Mutating a minibinder against an EthD domain-containing protein

The target, an EthD domain-containing protein from Nocardiaceae: MITLTMLLTKRDDLTDEEFRRYYEERHVPLVARLVKARPVSYVRHHRLDNDLARRLATGRGDTVDKETTAITHITFATRTDAEHLIEAMLEPSVREALAADEGRFIAEGGIRWLTTGDPDDDSPS

The starting binder, 63 residues long: MTEEEKKLLERFEELAEEIPEEEAIPFWQIYARFVFIGDEEALEAFKKALPELEKLREERRAQ

A model of the two together, with the target as the first chain:
């Protein structure tokens, strides 16, 4: 399987709760209407306001990430499925609509992308 | 996604776009679950929501 990951930073003028509500109630349904893809999974992880990561990081001498508001994973069975979704998202009208909506709750430059998975599943076809 | 699922999605879109945005939120969340997950529970919820949307649209048109 291949996972496409987004690291998201909220706009400065939103609370974490306002970001979460907009993302789940407004943005996710818009993505569904525009892309109409069915990945293996589409999961959002919202950061929590607690001390668990701080306690562990302090005890280890590590740092806590204060920038990332949410992490999104989109998992595909195959590289081909991932390529099809990427092509759909990059259609000019789709890209423009998504970018406009992202600007309502995500900071400028607030999306960082990476992919993960088994290297054996990452063969071009 | 089947041709019949695509027709149901189009019908749902038509109905949900005609009601106020705030009232449409739970229907759009049902729509998204059906699109992304599409299991039996998501399909059942989607099909149950369609007549509720038709009713709401009729009520809005009567006002």
């Amino acid at each position: 399987m291949i996972t496409l990951t987004m690291l998201l930073t909220k706009r400065d003028d939103l609370t974490d709760e306002e970001f979460r509500r907009y993302y789940e109630e407004r943005h996710v349904p818009l993505v569904a209407r525009l892309v109409k893809a069915r990945p293996v999974s589409y999961v959002r992880h919202h950061r929590l306001d607690n001390d668990l990561a701080r306690r562990l990081a302090t005890g280890r001498g590590d740092t806590v990430d204060k920038e990332t508001t949410a992490i999104t994973h989109i998992t595909f069975a195959t590289r081909t499925d991932a390529e099809h979704l990427i092509e759909a998202m990059l259609e000019p009208s789709v890209r423009e609509a998504l970018a406009a909506d992202e600007g309502r709750f995500i900071a400028e430059g607030g999306i960082r992308w990476l992919t993960t998975g088994d290297p054996d599943d990452d063969s071009p076809s | 996604m089947t041709e019949e699922e695509k027709k149901l999605l189009e019908r749902f879109e038509e109905l949900a776009e005609e009601i106020p945005e705030e009232e449409a939120i739970p229907f759009w969340q049902i729509y998204a679950r059906f699109v992304f997950i599409g299991d039996e529970e998501a399909l059942e919820a989607f099909k149950k929501a369609l007549p509720e949307l038709e009713k709401l649209r009729e009520e809005r048109r009567a006002q």

The site comprises a helical stretch of the target from E24 to R33, the loop from V35 to P39, and Y42 on a strand. The binder's second helix covers most of it, while its first helix reaches the target's K36 and R38. All structures and binding effects here are computed, and none has been measured. Each variant is built on and compared with the reference, the best design so far.

If A32->G is made, the binder is predicted to bind far worse. The binder's A32, in the second helix, rests against the target's P29, whereas the glycine variant finds no reliable binding pose. Glycine removes the methyl group and favors helices less than alanine does, so both packing and helix stability may suffer.

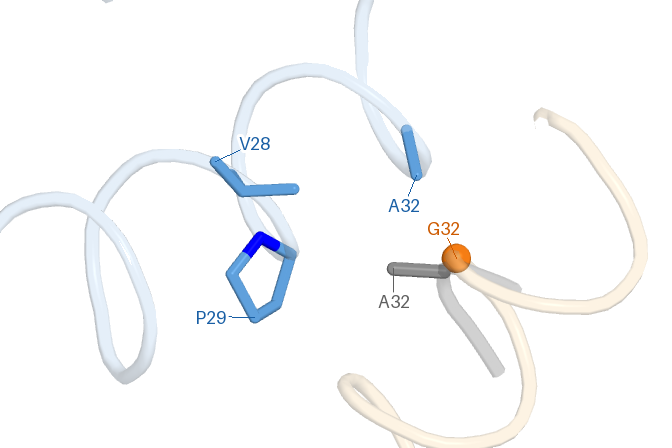
Binder A32->G near target V28, P29 and A32, with the old side chain gray, the new one orange and target residues blue. The close-ups each come from a single predicted structure, whose polar contacts are dashed; the description keeps to bonds found in a majority of the models.

When V35->I is modeled, the complex is about as stable as before. Near the end of the second helix, isoleucine does what valine does: it packs against the target's A32 and K36 and makes a backbone hydrogen bond to R38. Both side chains are branched and nonpolar, and the extra carbon appears to add little. Valine stays.

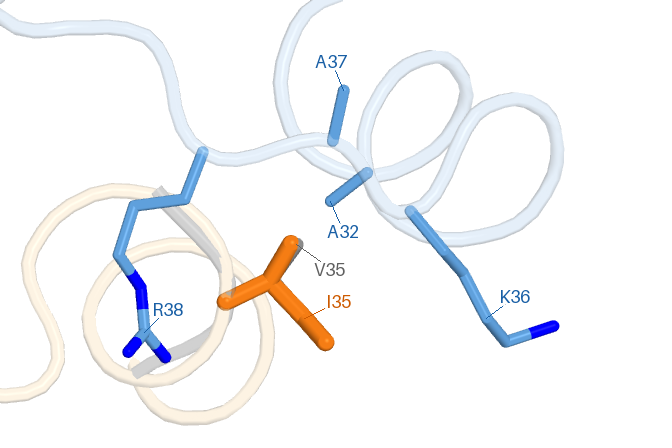
Binder V35->I beside target A32, K36, A37 and R38.

The Q29->M/I37->N variant is predicted to engage the target more strongly than the reference does. Binder position 29 lies against the target's E25 before and after, and position 37, in the loop following the second helix, only grazes R38 either way. Methionine may suit the nonpolar stem of the glutamate, and asparagine may suit a loop, but the contacts single out neither mutation. This variant becomes the reference.

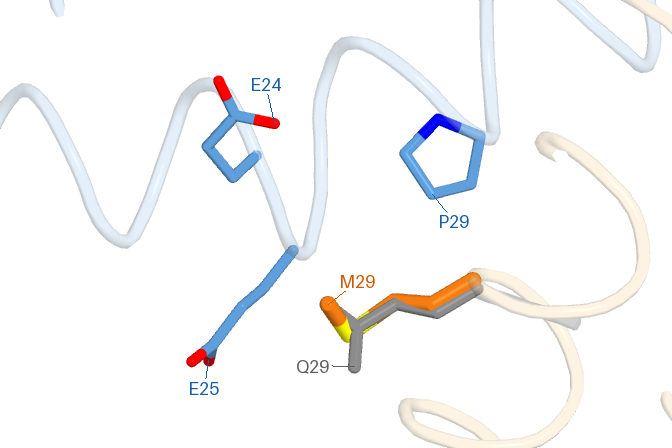
Binder Q29->M with target E24, E25 and P29.

With E21->L/V35->Y, the binder is expected to bind about equally well. Early in the second helix, position 21 trades a salt bridge with the target's R26 for packing on P29, L30 and R33. Tyrosine keeps the backbone bond to R38 but packs on A37 and R38 instead of A32 and K36. Other contacts form, while salt bridges from binder E5 to target R38 and binder E17 to target R33 disappear. Gains and losses seem to cancel, and the reference stands.

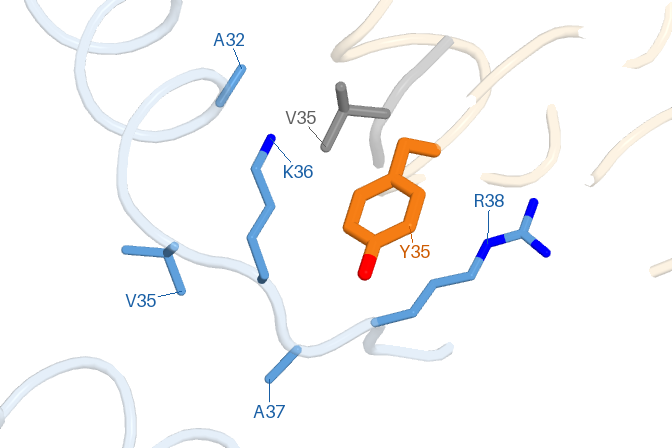
Binder V35->Y among target A32, V35, K36, A37 and R38.

Modeling W28->L greatly destabilizes the complex. The binder's tryptophan, midway along the second helix, lies against the target's P29 and R33, and with leucine no convincing pose emerges. A broad aromatic ring suits both a proline ring and an arginine side chain, and leucine is probably too small to cover them.

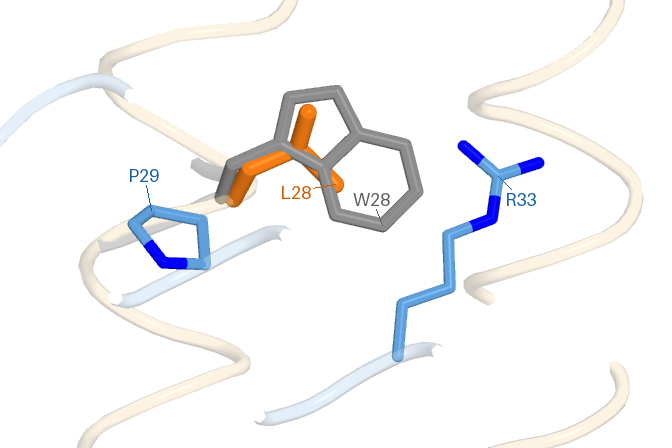
Binder W28->L next to target P29 and R33.

The E13->W/E21->Y variant has a weaker predicted hold on the target than the reference. In the first helix, position 13 exchanges its salt bridge with the target's K36 for packing on R33 and K36. Y21 gives up the R26 salt bridge, hydrogen bonds to the backbone of R26 and L30, and packs on P29, L30 and R33. The binder shifts, losing the E5 and E17 salt bridges too. The added aromatic surface apparently does not repay these losses.

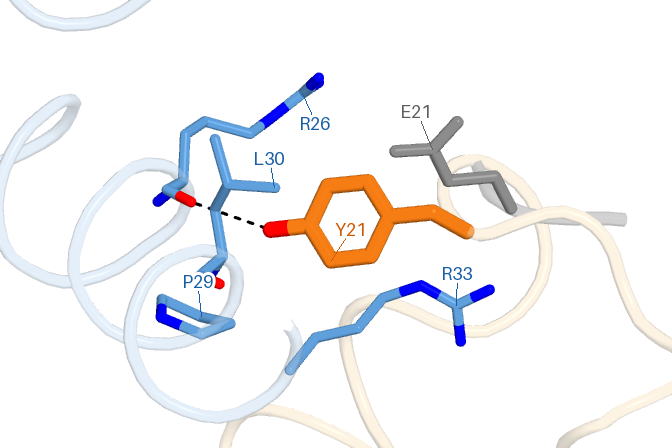
Binder E21->Y near target R26, P29, L30 and R33, with the old binder laid onto the new pose.

If L9->W/V35->I is introduced, predicted binding falls sharply. The binder's L9, in the first helix, has no consistent target contact in the reference, yet the variant cannot be placed with confidence. Because V35->I alone was tolerated earlier, suspicion falls on the tryptophan, whose bulk may disturb the binder's own packing or crowd the interface.

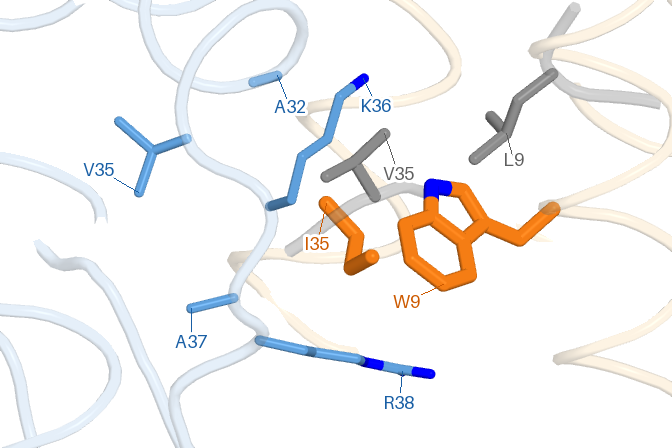
Binder V35->I and L9->W, with target A32, V35, K36, A37 and R38.

When E21->P/Y31->L is modeled, the complex is much less stable. Proline loses the salt bridge to the target's R26 and makes no lasting contact in its place. In the second helix, Y31 packs on the target's A32 and R33, which leucine hardly reaches. Two contact points weaken together, so the cost cannot be assigned to either alone.

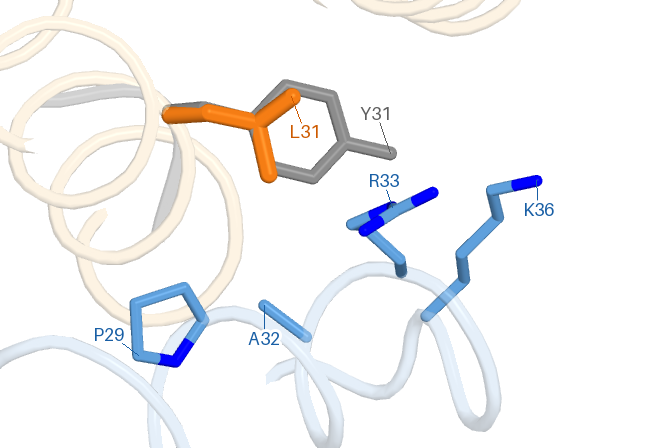
Binder Y31->L facing target P29, A32, R33 and K36.

The F36->H variant engages the target more strongly in the prediction. At the end of the second helix, phenylalanine packs on the target's V28, V31, A32 and Y42. Histidine retains only A32 and Y42, while the binder's Y31 gains a hydrogen bond to the target's K36. The smaller, more polar ring may let the helix settle more favorably, even though it touches less. H36 joins the reference.

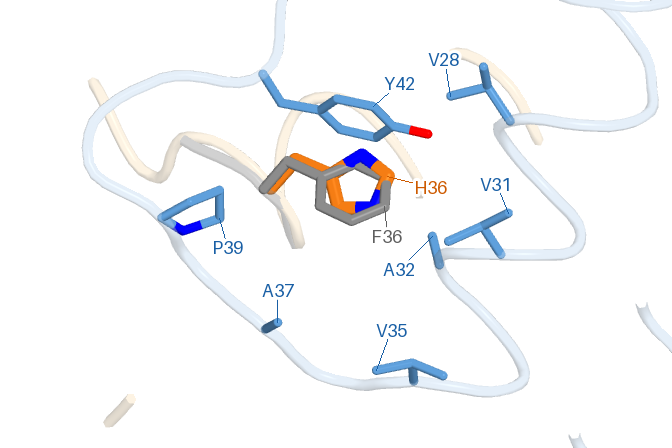
Binder F36->H among target V28, V31, A32, V35, A37, P39 and Y42.

Making E22->Q/F34->D is predicted to weaken binding greatly. In the reference, binder E22 forms a salt bridge with the target's R26, and F34 makes a backbone hydrogen bond to R38. The variant has no dependable pose. Glutamine removes the charge, and aspartate, a poor helix former, may unsettle the backbone that meets R38. Either or both could be responsible.

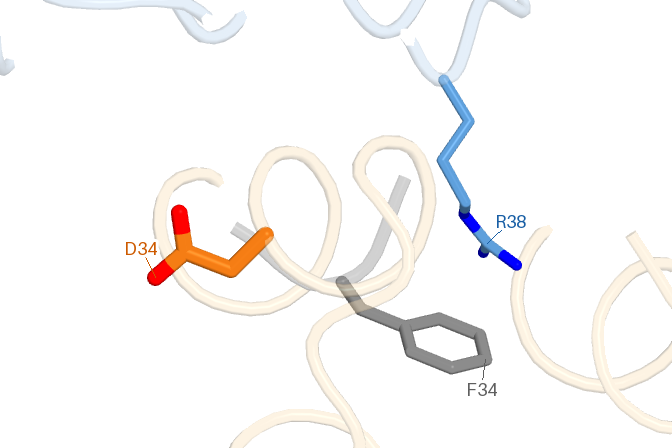
Binder F34->D near target R38, with the variant laid onto the earlier design's pose.

When H36->T/G38->S is modeled, the complex is strongly destabilized, and no clear binding arrangement remains. Threonine lacks the ring that lies against the target's A32 and Y42. The binder's G38 only brushes the target's R38, but glycine can adopt loop conformations that are difficult for serine. Lost packing and a strained loop are both plausible causes.

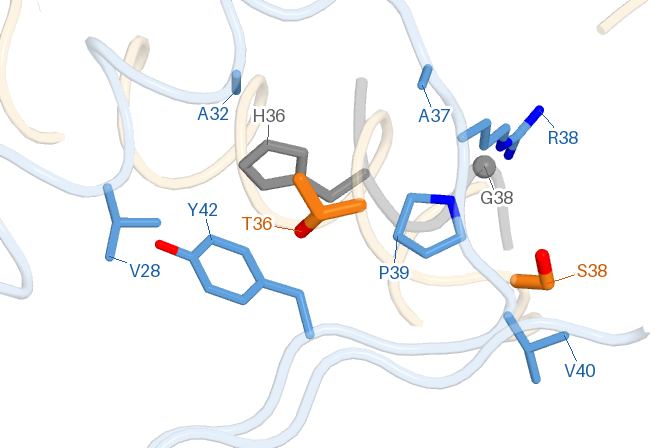
Binder H36->T and G38->S, with target V28, A32, A37, R38, P39, V40 and Y42.

The V35->T variant is expected to engage the target far less strongly than the reference. Threonine packs only on the target's R38, losing the A32 and K36 contacts and the backbone bond. The binder shifts, gaining some contacts elsewhere but dropping the E5 and E17 salt bridges. Threonine has nearly valine's shape, with a hydroxyl replacing a methyl, which suggests that this spot needs nonpolar surface.

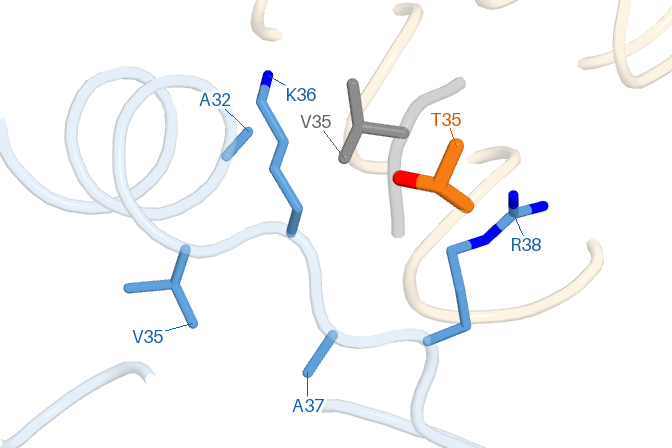
Binder V35->T against target A32, V35, K36, A37 and R38.

If E21->R is made, the binder is predicted to bind far worse. The glutamate packs against the target's R26 and pairs with its charge, while the arginine variant yields no trustworthy pose. Placing a positive charge near the target's R26 and R33 probably turns attraction into repulsion.

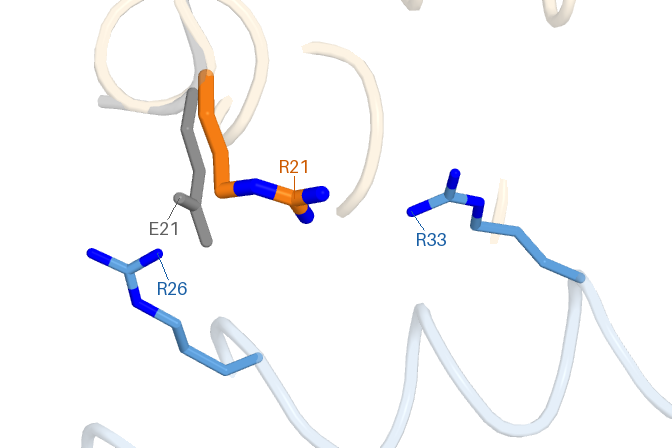
Binder E21->R near target R26 and R33, with the variant laid onto the earlier design's pose.

Modeling E21->I/V35->F destabilizes the complex. Isoleucine leaves the target's R26 to pack on P29, L30 and R33. Phenylalanine keeps the K36 contact and the backbone bond to R38, but moves from A32 toward A37 and R38. Despite new contacts elsewhere, the salt bridges from binder E5, E17 and E22 all go. As with the similar leucine and tyrosine pair, trading charge pairs for packing brings no predicted advantage.

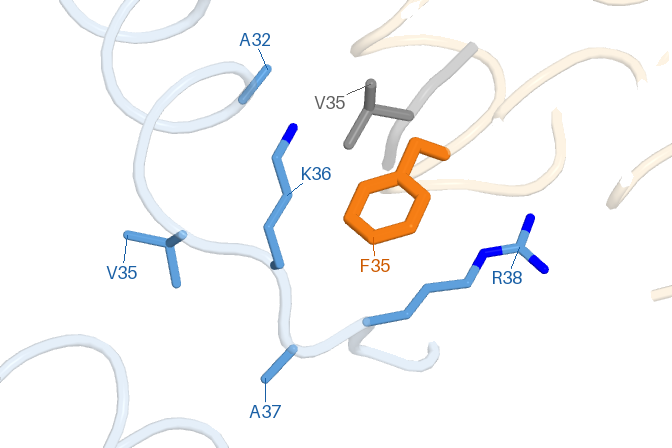
Binder V35->F beside target A32, V35, K36, A37 and R38.

The V35->A variant has a far weaker predicted grip than the reference. Alanine loses valine's packing and backbone bond, and merely skims the target's R38 and P39. The pose moves, and the binder's E13 switches its salt bridge from the target's K36 to R38 as E5 lets go. A lone methyl group is probably too small to hold this end of the helix in place.

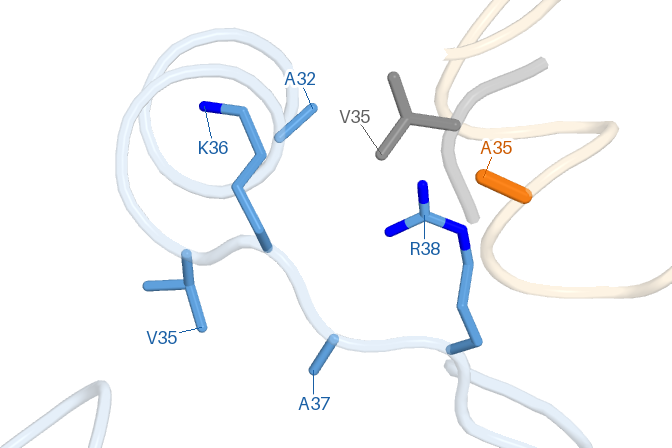
Binder V35->A with target A32, V35, K36, A37 and R38.

With E13->D, the binder is predicted to bind better. The shorter aspartate gives up the salt bridge to the target's K36 and has no regular contact of its own. The binder's E21 gains a salt bridge with the target's R33, while those from E17 and E22 are lost. These contacts do not readily explain the improvement. The variant becomes the reference.

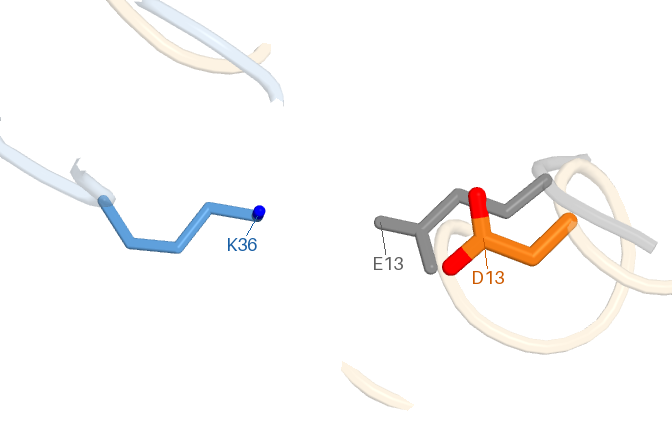
Binder E13->D near target K36.

The best design overall carries E13->D/Q29->M/F36->H/I37->N. It is predicted to bind far better than the starting binder, and its interface is modeled with confidence.

Its sequence is: MTEEEKKLLERFDELAEEIPEEEAIPFWMIYARFVHNGDEEALEAFKKALPELEKLREERRAQ

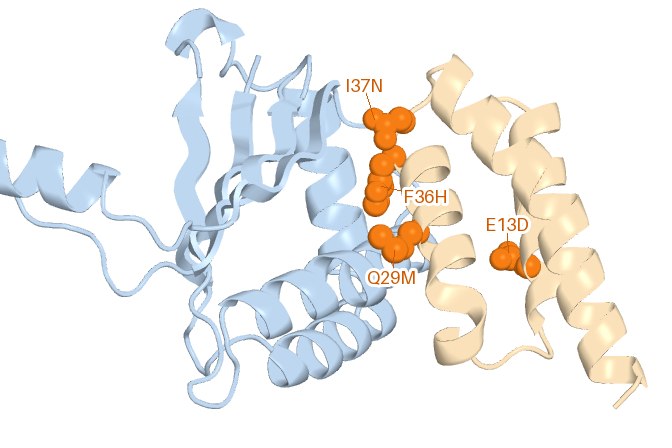
The whole final complex, with the target pale blue, the binder pale orange and the side chains that differ from the start as orange spheres.

The predictions favor a binder whose second helix carries the interface. They favor a large aromatic at binder position 28 over the target's P29 and R33, and alanine at 32 against V28 and P29. Position 35 suits valine or isoleucine, packed on the target's A32 and K36, with backbone bonds from positions 34 and 35 to R38. At 36, histidine is preferred to phenylalanine beside the target's A32 and Y42. The binder's I25, M29 and Y31 complete the packing, although the support for M29, Y31 and the loop's N37 comes only from paired mutations.

Around this core, the predictions favor acidic side chains facing the target's arginines, with binder E21 meeting R26 and R33, and E5 meeting R38. Position 13 does better as aspartate, without a salt bridge to K36. They disfavor a positive charge at 21, leucine at 28, glycine at 32, alanine or threonine at 35 and, less certainly, tryptophan at 9. Adding bulky side chains at the expense of salt bridges gives no predicted gain in the combinations tried.